The target is a metal-dependent transcriptional regulator from Clostridiaceae, possibly one domain of it.

Target sequence: MHNIVDSSENYLEAIYRIKLNQQCVRSIDVANFLDLSKASVSRAMKKLKDSKLIDINNDAFIELTEEGKKIATSIYEKHMFLRQFFIKIGVDEAVADKDACKVEHVISEESFEKMKKYFNP

Starting nanobody, numbered sequentially along the chain: EVQLVESGGGLVQAGGSLRLSCVASGITISNNIMAWYRQPPGNERDWVATIDPDGTRYADSVKGRFTVSRDNAKNTLYLQMNSLEPEDTATYYCWDLQSLIWGQGTLVTVSS

In silico complex, binder last:
């Protein structure tokens, strides 16, 4: 299923999330995590490296740079907040996760911060 | 039931330091994303600092002066505030991503 998850933000978030559960991340781990082809992921990793958002060491392990981590953690925070927000207002968990994945890339920082302030359950 | 209770606020002269505490109950703060926000008098609540399992982030206005940390054994989030300026005067709030709850706030007043 190769669709709306190909953005650079999705790749950076995936690397961060995989790192939470394992010490080393390779392109195959990202491909499995996102359910994407190895060829697509390989091209994306090269692009992210060229943009200085990741480093790839001699063992082919992927590491987030300081800038890559800033982007990844920002998207991860939005994902987790939106998912919990949807769940708390009664959305089914699977639907909440799917919707959070879509909204996290398009919501403005202003809207996101106001949702946090206004939502006091 | 989840609660976040901030403390440690007070009156301090410019250049001084304070350490704020946020004691959490009903949740475990380890591996959680937590943040400090502040609301200056008559203004909106602004982000100050975030701690996640992998690190910390800070607003530009406090970078180098404030440090967020946590003590998992005490289930407590801290904000160490150094080199305080009158612009840091605000009510400081603790926030938790797991529960989406805000604390009650603790007032910090920095006088010249």
């Amino acid at each position: 299923m190769h669709n709306i998850v190909d953005s650079s933000e999705n790749y950076l978030e995936a690397i961060y999330r995989i790192k939470l559960n394992q010490q080393c991340v390779r392109s195959i781990d990202v491909a499995n995590f996102l359910d994407l082809s190895k060829a697509s992921v390989s091209r994306a990793m090269k692009k992210l490296k060229d943009s200085k958002l990741i480093d790839i060491n001699n063992d082919a392990f992927i590491e987030l740079t300081e800038e890559g981590k800033k982007i990844a953690t920002s998207i991860y925070e939005k994902h987790m907040f939106l998912r919990q927000f949807f769940i708390k207002i009664g959305v089914d968990e699977a639907v909440a996760d799917k919707d959070a994945c879509k909204v996290e890339h398009v919501i403005s920082e202003e809207s996101f911060e106001k949702m946090k302030k206004y939502f006091n359950p | 039931e989840v609660q976040l209770v901030e403390s440690g606020g007070g009156l301090v002269q410019a250049g001084g330091s304070l350490r704020l505490s946020c004691v959490a109950s009903g949740i475990t703060i380890s591996n959680n994303i937590m943040a400090w926000y502040r609301q200056p008098p008559g203004n909106e609540r602004d982000w100050v600092a975030t701690i996640d399992p992998d690190g910390t982030r800070y607003a530009d206005s406090v970078k180098g002066r404030f440090t967020v940390s946590r003590d998992n054994a005490k289930n407590t989030l801290y904000l160490q505030m150094n080199s305080l300026e009158p612009e840091d005067t605000a009510t400081y709030y603790c926030w938790d991503l797991q529960s989406l709850i805000w604390g009650q706030g603790t007032l910090v007043t920095v006088s010249s």

Structures and effects alike are worked out by computation from the modelled interface; none has been measured by experiment.

Arg57, in the binder's CDR2, hydrogen-bonds to the target's Thr73 and forms a salt bridge with its Glu77. What does the edit Arg57→Lys do, given that the positive charge is kept?

Prediction: the variant ranks lower than the starting design, which remains the best design so far. The model gives no reliable placement for the interface, so Lys57's contacts cannot be read. A likely reason is that lysine, though also positive, has fewer hydrogen-bonding groups than arginine and may not serve both Thr73 and Glu77.

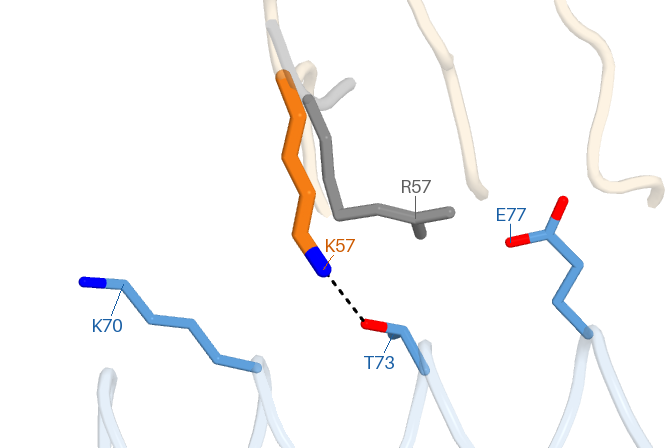
Close-up of Arg57→Lys, with the old side chain in gray, the new one in orange and the target's Lys70, Thr73 and Glu77 in blue. In every panel, a dashed line is a polar contact in that particular model; only those that persist from model to model count as bonds in the text.

In CDR3, the binder's Leu97 packs against Met80 and Phe81 of the target. Would a larger, aromatic side chain, Leu97→Phe, make more of these nonpolar neighbors?

Prediction: this variant is expected to be a weaker binder, and Leu97 stays. Its pose is too uncertain to show what Phe97 touches. The added bulk may simply not fit here, although without a dependable model that remains a guess.

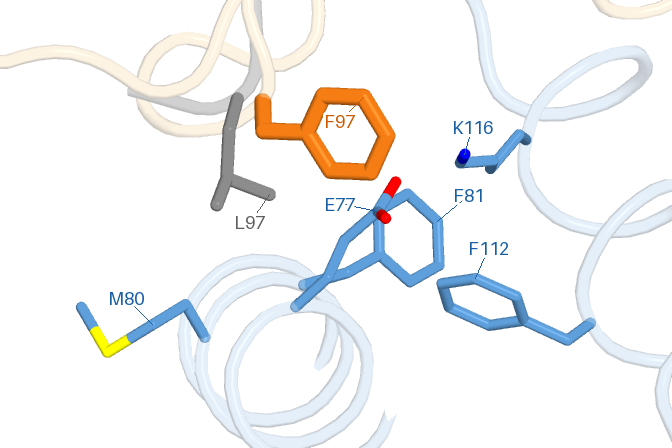
Close-up of Leu97→Phe, laid onto the earlier design's pose, with the target's Glu77, Met80, Phe81, Phe112 and Lys116.

Pro53 of CDR2 rests on the target's Leu20. What follows from Pro53→Ile, which exchanges one nonpolar side chain for another?

Prediction: the variant ranks about level with the best design so far, and the edit is not carried forward. Ile53 still packs on Leu20. Both side chains are nonpolar, which probably explains why the exchange matters so little.

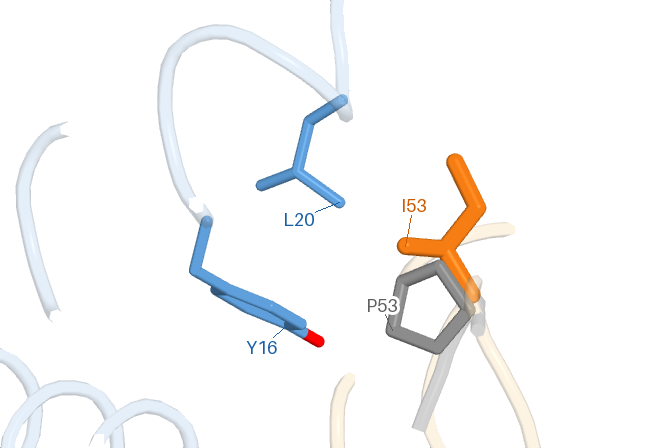
Close-up of Pro53→Ile beside the target's Tyr16 and Leu20.

Leu100, in CDR3, lies against the target's Phe81, Gln84, Lys88, Phe119 and Pro121. Does Leu100→Glu gain from placing a negative charge near Lys88?

Prediction: it is predicted to bind more weakly, so Leu100 is retained. No trustworthy new contacts emerge from the model. Glutamate could in principle attract Lys88, but its charge is probably a poor match for the nonpolar surfaces of Phe81, Phe119 and Pro121.

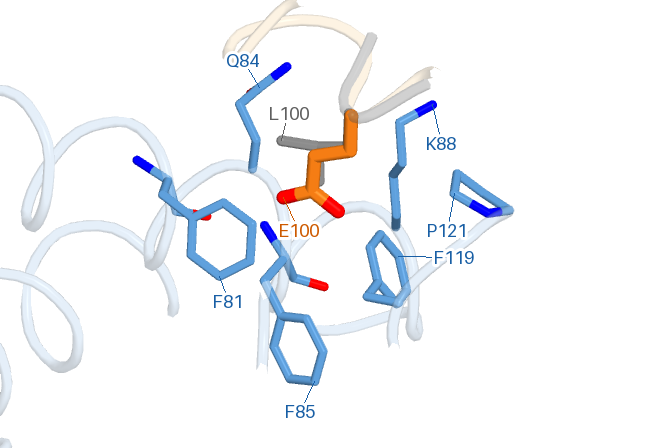
Close-up of Leu100→Glu, laid onto the earlier design's pose, with the target's Phe81, Gln84, Phe85, Lys88, Phe119 and Pro121.

Gly55 sits in CDR2 and has no lasting contact with the target. What does Gly55→Phe do, putting a large aromatic side chain where there was none?

Prediction: the variant is expected to be a stronger binder and becomes the best design so far, carrying Phe55 forward. The new ring packs on the target's Lys69 and Thr73, while the binder's Asp52 loses its hydrogen bond to Tyr16. The likely benefit is extra buried surface from a position that previously offered none.

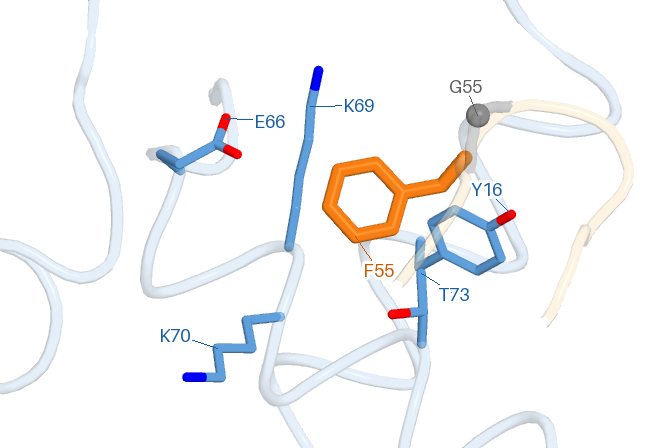
Close-up of Gly55→Phe with the target's Tyr16, Glu66, Lys69, Lys70 and Thr73.

With Phe55 in place, the binder's Leu100 packs on Phe81, Gln84 and Lys88 of the target. Can Leu100→Ile, a nonpolar side chain of the same size but different branching, do the job as well?

Prediction: there is little to separate the two, and Leu100 is kept. Ile100 touches Phe81, Gln84, Phe85, Lys88 and Phe119. Elsewhere, the binder's Tyr37 loses its hydrogen bond to Glu113, while Arg45 and Trp102 each gain one to the target. Similar size and polarity may account for the near tie.

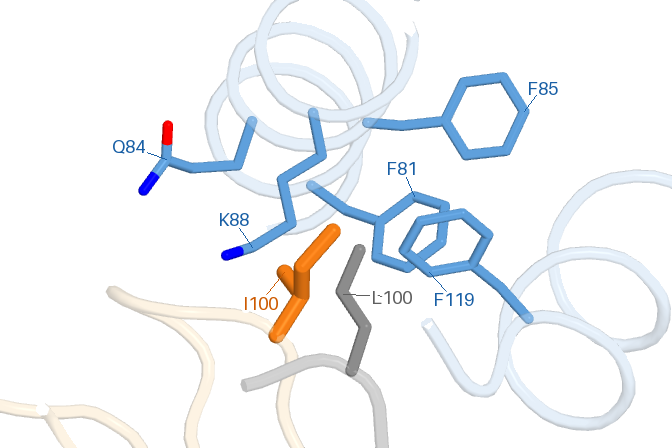
Close-up of Leu100→Ile with the target's Phe81, Gln84, Phe85, Lys88 and Phe119.

Asp52, in CDR2, now sits close to the target's Glu77, so two negative charges face each other. What changes with Asp52→Phe?

Prediction: the variant ranks far higher and becomes the best design so far, now with Phe52 and Phe55. Phe52 packs on Thr73, Tyr76 and Glu77. Other contacts shift too: Asp54 gains a hydrogen bond to Tyr16, while Glu44 loses its salt bridge with Lys117. The edit probably helps both by removing a like-charge clash and by adding an aromatic surface next to Tyr76.

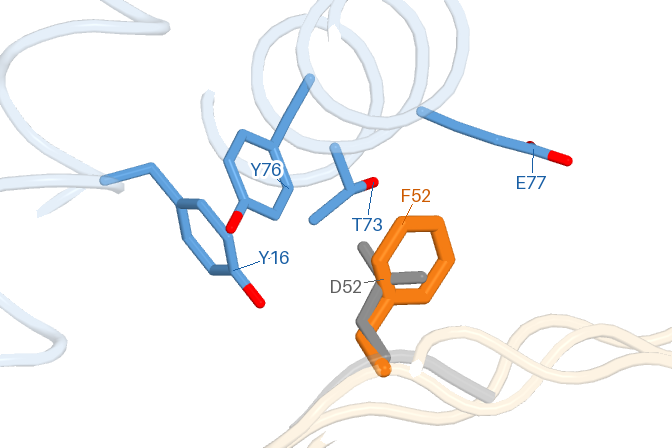
Close-up of Asp52→Phe with the target's Tyr16, Thr73, Tyr76 and Glu77.

Trp95, in CDR3, packs on the target's Phe81 and Lys116. Could Trp95→Asp trade that broad contact for a charge attraction to Lys116?

Prediction: this one is predicted to bind much more weakly, and Trp95 stays. The model offers no dependable pose for Asp95. Aspartate is small and charged, so it cannot replace tryptophan's large aromatic surface against Phe81, and any pull from Lys116 does not appear to compensate.

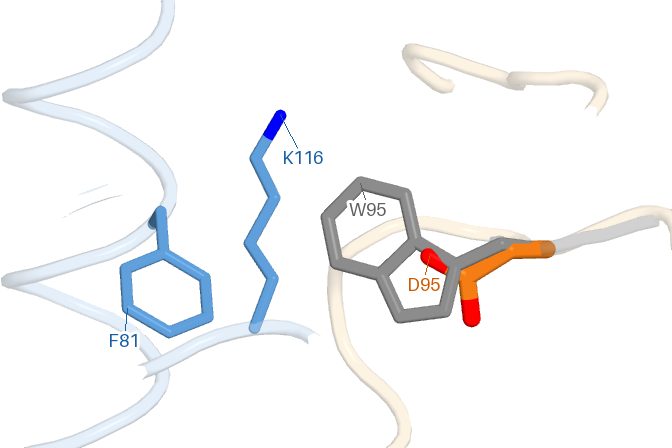
Close-up of Trp95→Asp, laid onto the earlier design's pose, with the target's Phe81 and Lys116.

Now that Phe52 is present, the binder's Leu100 packs on Phe81, Gln84, Lys88, Phe119 and Pro121. Does Leu100→Ile fare any differently in this setting?

Prediction: again the variant ranks about the same, and the edit is not adopted. Ile100 packs on the same five target residues, and the binder's Tyr37 adds a contact with Lys117. The unchanged set of neighbors fits the idea that either nonpolar side chain can serve in this design.

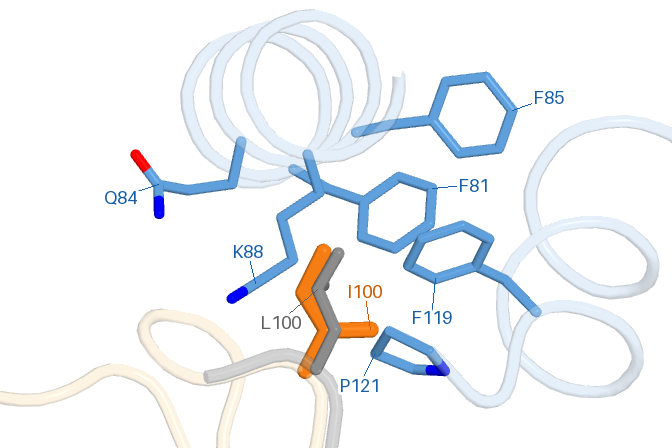
Close-up of Leu100→Ile, in the design carrying Phe52, with the target's Phe81, Gln84, Phe85, Lys88, Phe119 and Pro121.

The binder's Phe52 packs on Thr73, Tyr76 and Glu77 of the target. Is the ring itself needed, or would Phe52→Asn, also uncharged but small and polar, be enough?

Prediction: it is expected to be a weaker binder, so Phe52 remains. Asn52 makes only slight contact with Tyr16 and Thr73. Glu44 does regain its salt bridge with Lys117, but the variant still falls behind. Being uncharged near Glu77 is apparently not sufficient; the lost aromatic surface probably matters.

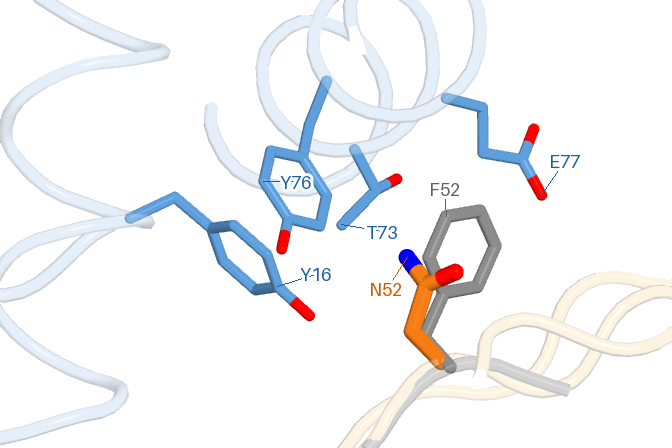
Close-up of Phe52→Asn with the target's Tyr16, Thr73, Tyr76 and Glu77.

Ser99, in CDR3, makes only marginal contact with the target's Lys88 and Pro121. What does Ser99→Ala do by removing its hydroxyl group?

Prediction: the variant is rated roughly equal to the best design so far, and Ser99 stays. Ala99 has no lasting contact of its own, although Trp95 and Trp102 of the binder pick up packing on Phe119, and Trp102 also reaches Pro121. Since the serine was contributing little, its loss would be expected to cost little.

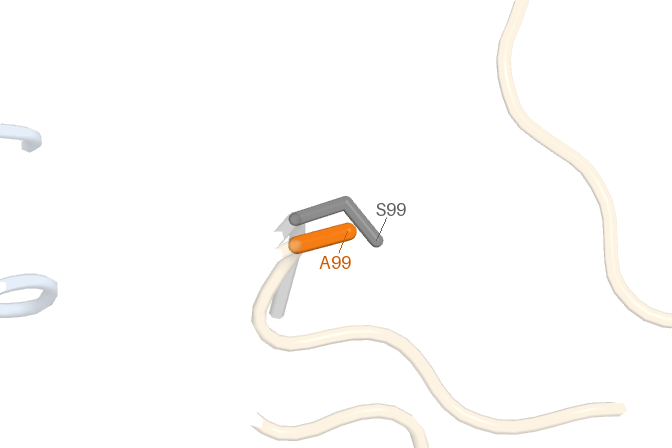
Close-up of Ser99→Ala, with no target residue near enough to be drawn.

Thr50, at the start of CDR2, only grazes the target's Glu77. Does Thr50→Pro matter at a position with so little contact?

Prediction: yes, the variant ranks lower, and Thr50 is retained. Pro50 grazes Glu77 just as threonine did, and Glu44 even gains a salt bridge with Lys117. The contacts therefore do not explain the loss. Proline restricts the backbone, which may disturb the loop, but nothing in the contacts confirms this.

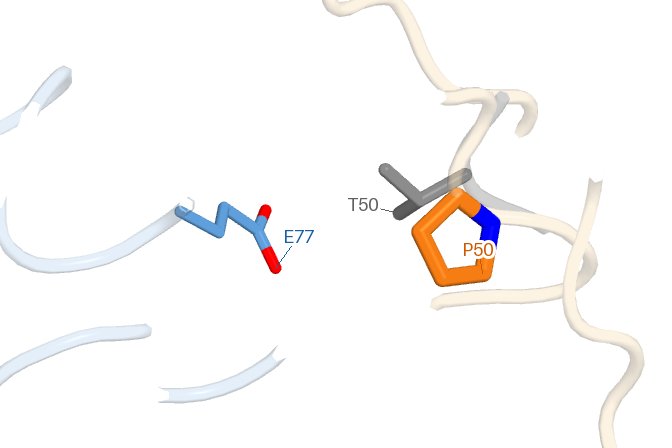
Close-up of Thr50→Pro with the target's Glu77.

Gln98, in CDR3, holds the target's Gln84 through a hydrogen bond from its own backbone. What happens with Gln98→Arg, which adds length and a positive charge?

Prediction: hardly any change is expected, and the best design so far keeps Gln98. Arg98 makes the same backbone hydrogen bond to Gln84. Because the backbone supplies this contact, the identity of the side chain probably counts for little.

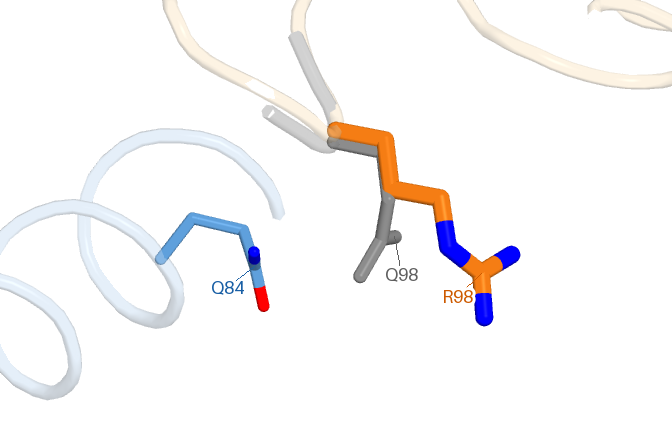
Close-up of Gln98→Arg with the target's Gln84.

Phe52 still packs on the target's Thr73, Tyr76 and Glu77. Would Phe52→Tyr, which keeps the ring and adds a hydroxyl group, improve on it?

Prediction: the two come out about even, and Phe52 is kept. Tyr52 packs on Thr73 and hydrogen-bonds to Glu77, but its packing on Tyr76 is no longer seen, and the binder's Ile33 loses contact with Met80. The new polar contact may roughly offset the packing given up, while the ring itself is preserved.

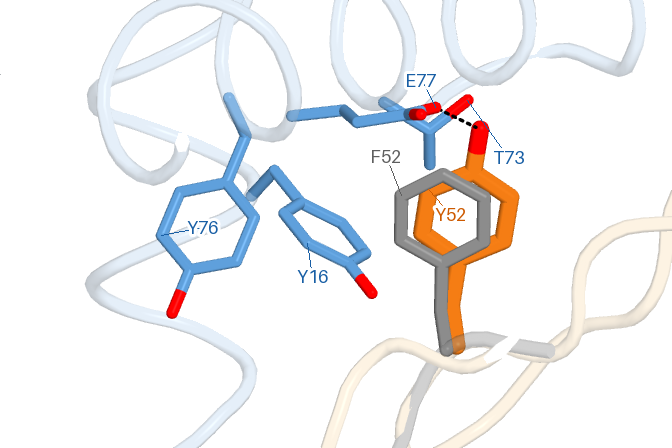
Close-up of Phe52→Tyr with the target's Tyr16, Thr73, Tyr76 and Glu77.

The binder's Leu97 packs on Met80 and Phe81. What does Leu97→Gly do, taking the side chain away altogether?

Prediction: the variant is predicted to bind more tightly and becomes the best design so far, now with Phe52, Phe55 and Gly97. Gly97 itself only brushes Gln84. Around it, Asp54 gains packing on Leu20, Gln98 on Gln84 and Leu100 on Phe85, though Phe55 loses its contact with Thr73. Removing bulk may let neighboring residues settle more closely, which would also fit the poor showing of phenylalanine here.

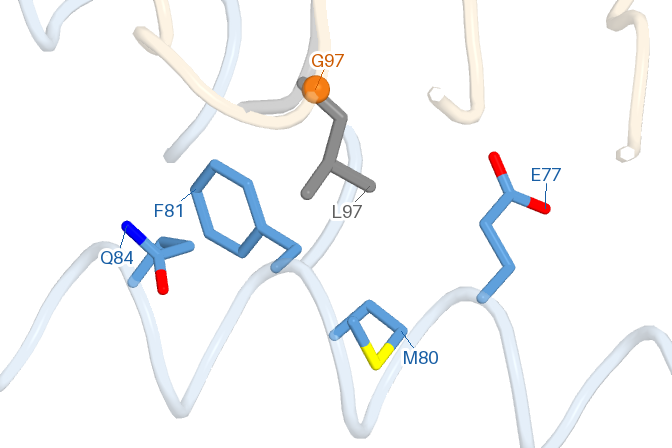
Close-up of Leu97→Gly with the target's Glu77, Met80, Phe81 and Gln84.

Beside Gly97, the binder's Leu100 packs on Phe81, Gln84, Phe85 and Phe119. Is Leu100→Ile still a near-neutral exchange?

Prediction: no, the variant ranks far lower, and Leu100 stays. This time the model finds no reliable pose, so the new contacts are unknown. The same edit made little difference when Leu97 was present, so nonpolar character alone cannot explain the result. Perhaps the design has become more sensitive to side-chain shape with glycine nearby, but the contacts do not show why.

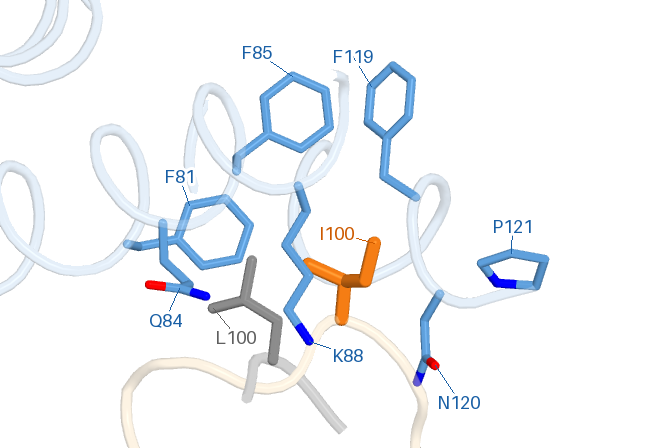
Close-up of Leu100→Ile, in the design carrying Gly97, with the target's Phe81, Gln84, Phe85, Lys88, Phe119, Asn120 and Pro121.

Ile33, in CDR1, packs on the target's Tyr76, Glu77 and Met80. Does the longer, more flexible side chain of Ile33→Met hold these neighbors better?

Prediction: it is expected to be a weaker binder, so Ile33 remains. Met33 packs only on Glu77, although Leu100 gains contact with Pro121. The lost nonpolar packing on Tyr76 and Met80 is the probable cause.

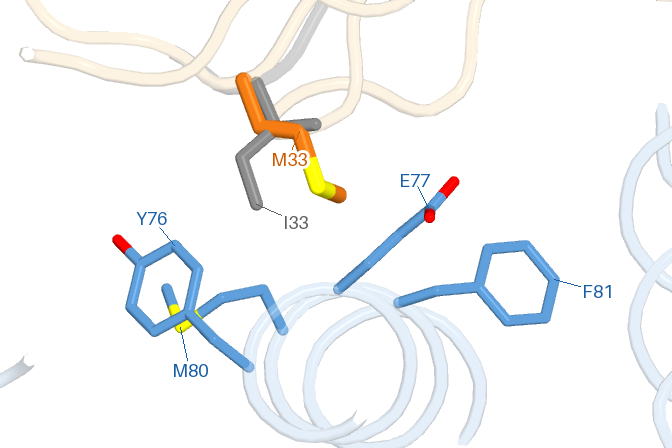
Close-up of Ile33→Met with the target's Tyr76, Glu77, Met80 and Phe81.

Ser99 again has only faint contact with Lys88 and Pro121. Can Ser99→Asp draw on the positive charge of Lys88?

Prediction: the variant ranks about level, and Ser99 is kept. Asp99 still only skims Lys88, with no salt bridge seen. Trp102 gains contacts with Phe119 and Asn120, whereas Asp54 loses its packing on Leu20. The new charge probably sits too loosely to add much.

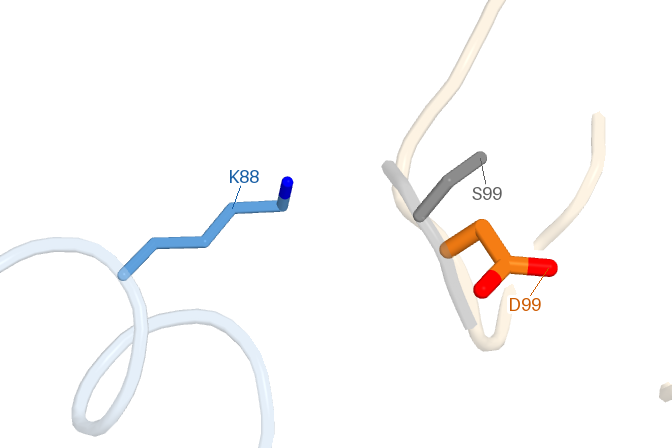
Close-up of Ser99→Asp with the target's Lys88.

The best design overall carries Gly55→Phe, Asp52→Phe and Leu97→Gly, and is predicted to bind far more tightly than the starting nanobody: EVQLVESGGGLVQAGGSLRLSCVASGITISNNIMAWYRQPPGNERDWVATIFPDFTRYADSVKGRFTVSRDNAKNTLYLQMNSLEPEDTATYYCWDGQSLIWGQGTLVTVSS

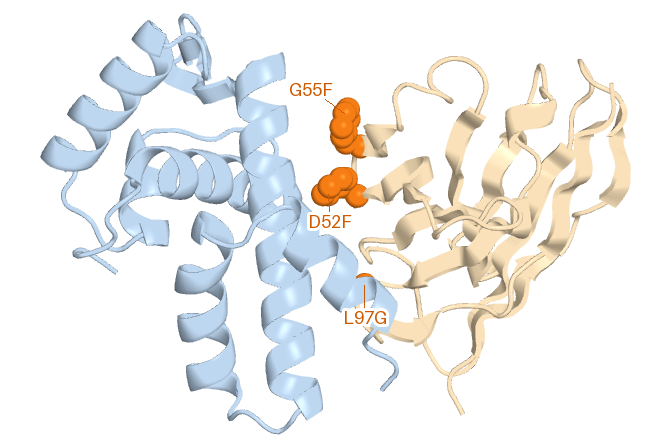
The whole final complex, with the target in pale blue, the binder in pale orange and the side chains that differ from the start as orange spheres.

What the predictions favor is a binder that covers this target's nonpolar and aromatic patches while respecting its charges. In CDR2, position 52 calls for an aromatic ring near Thr73, Tyr76 and Glu77: phenylalanine and tyrosine rank alike, asparagine falls short, and aspartate brings an unwelcome negative charge close to Glu77. Phenylalanine at 55 adds useful surface, a nonpolar residue at 53 suits Leu20, and arginine at 57 is preferred to lysine. In CDR1, isoleucine at 33 is favored over methionine.

In CDR3, tryptophan at 95 covers Phe81 and Lys116, and aspartate is a poor substitute. Position 100 needs a nonpolar side chain facing Phe81 and its neighbors, not glutamate; leucine is the safer choice, since isoleucine matches it only while Leu97 is present. At 97, glycine is favored over leucine, and phenylalanine is best avoided. Positions 98 and 99 tolerate the edits tried, whereas proline at 50 is disfavored for reasons the contacts leave open. Tyr37, Glu44, Asp54 and Trp102 also make contacts in the final model, but no edit tests them, so their importance remains unsettled.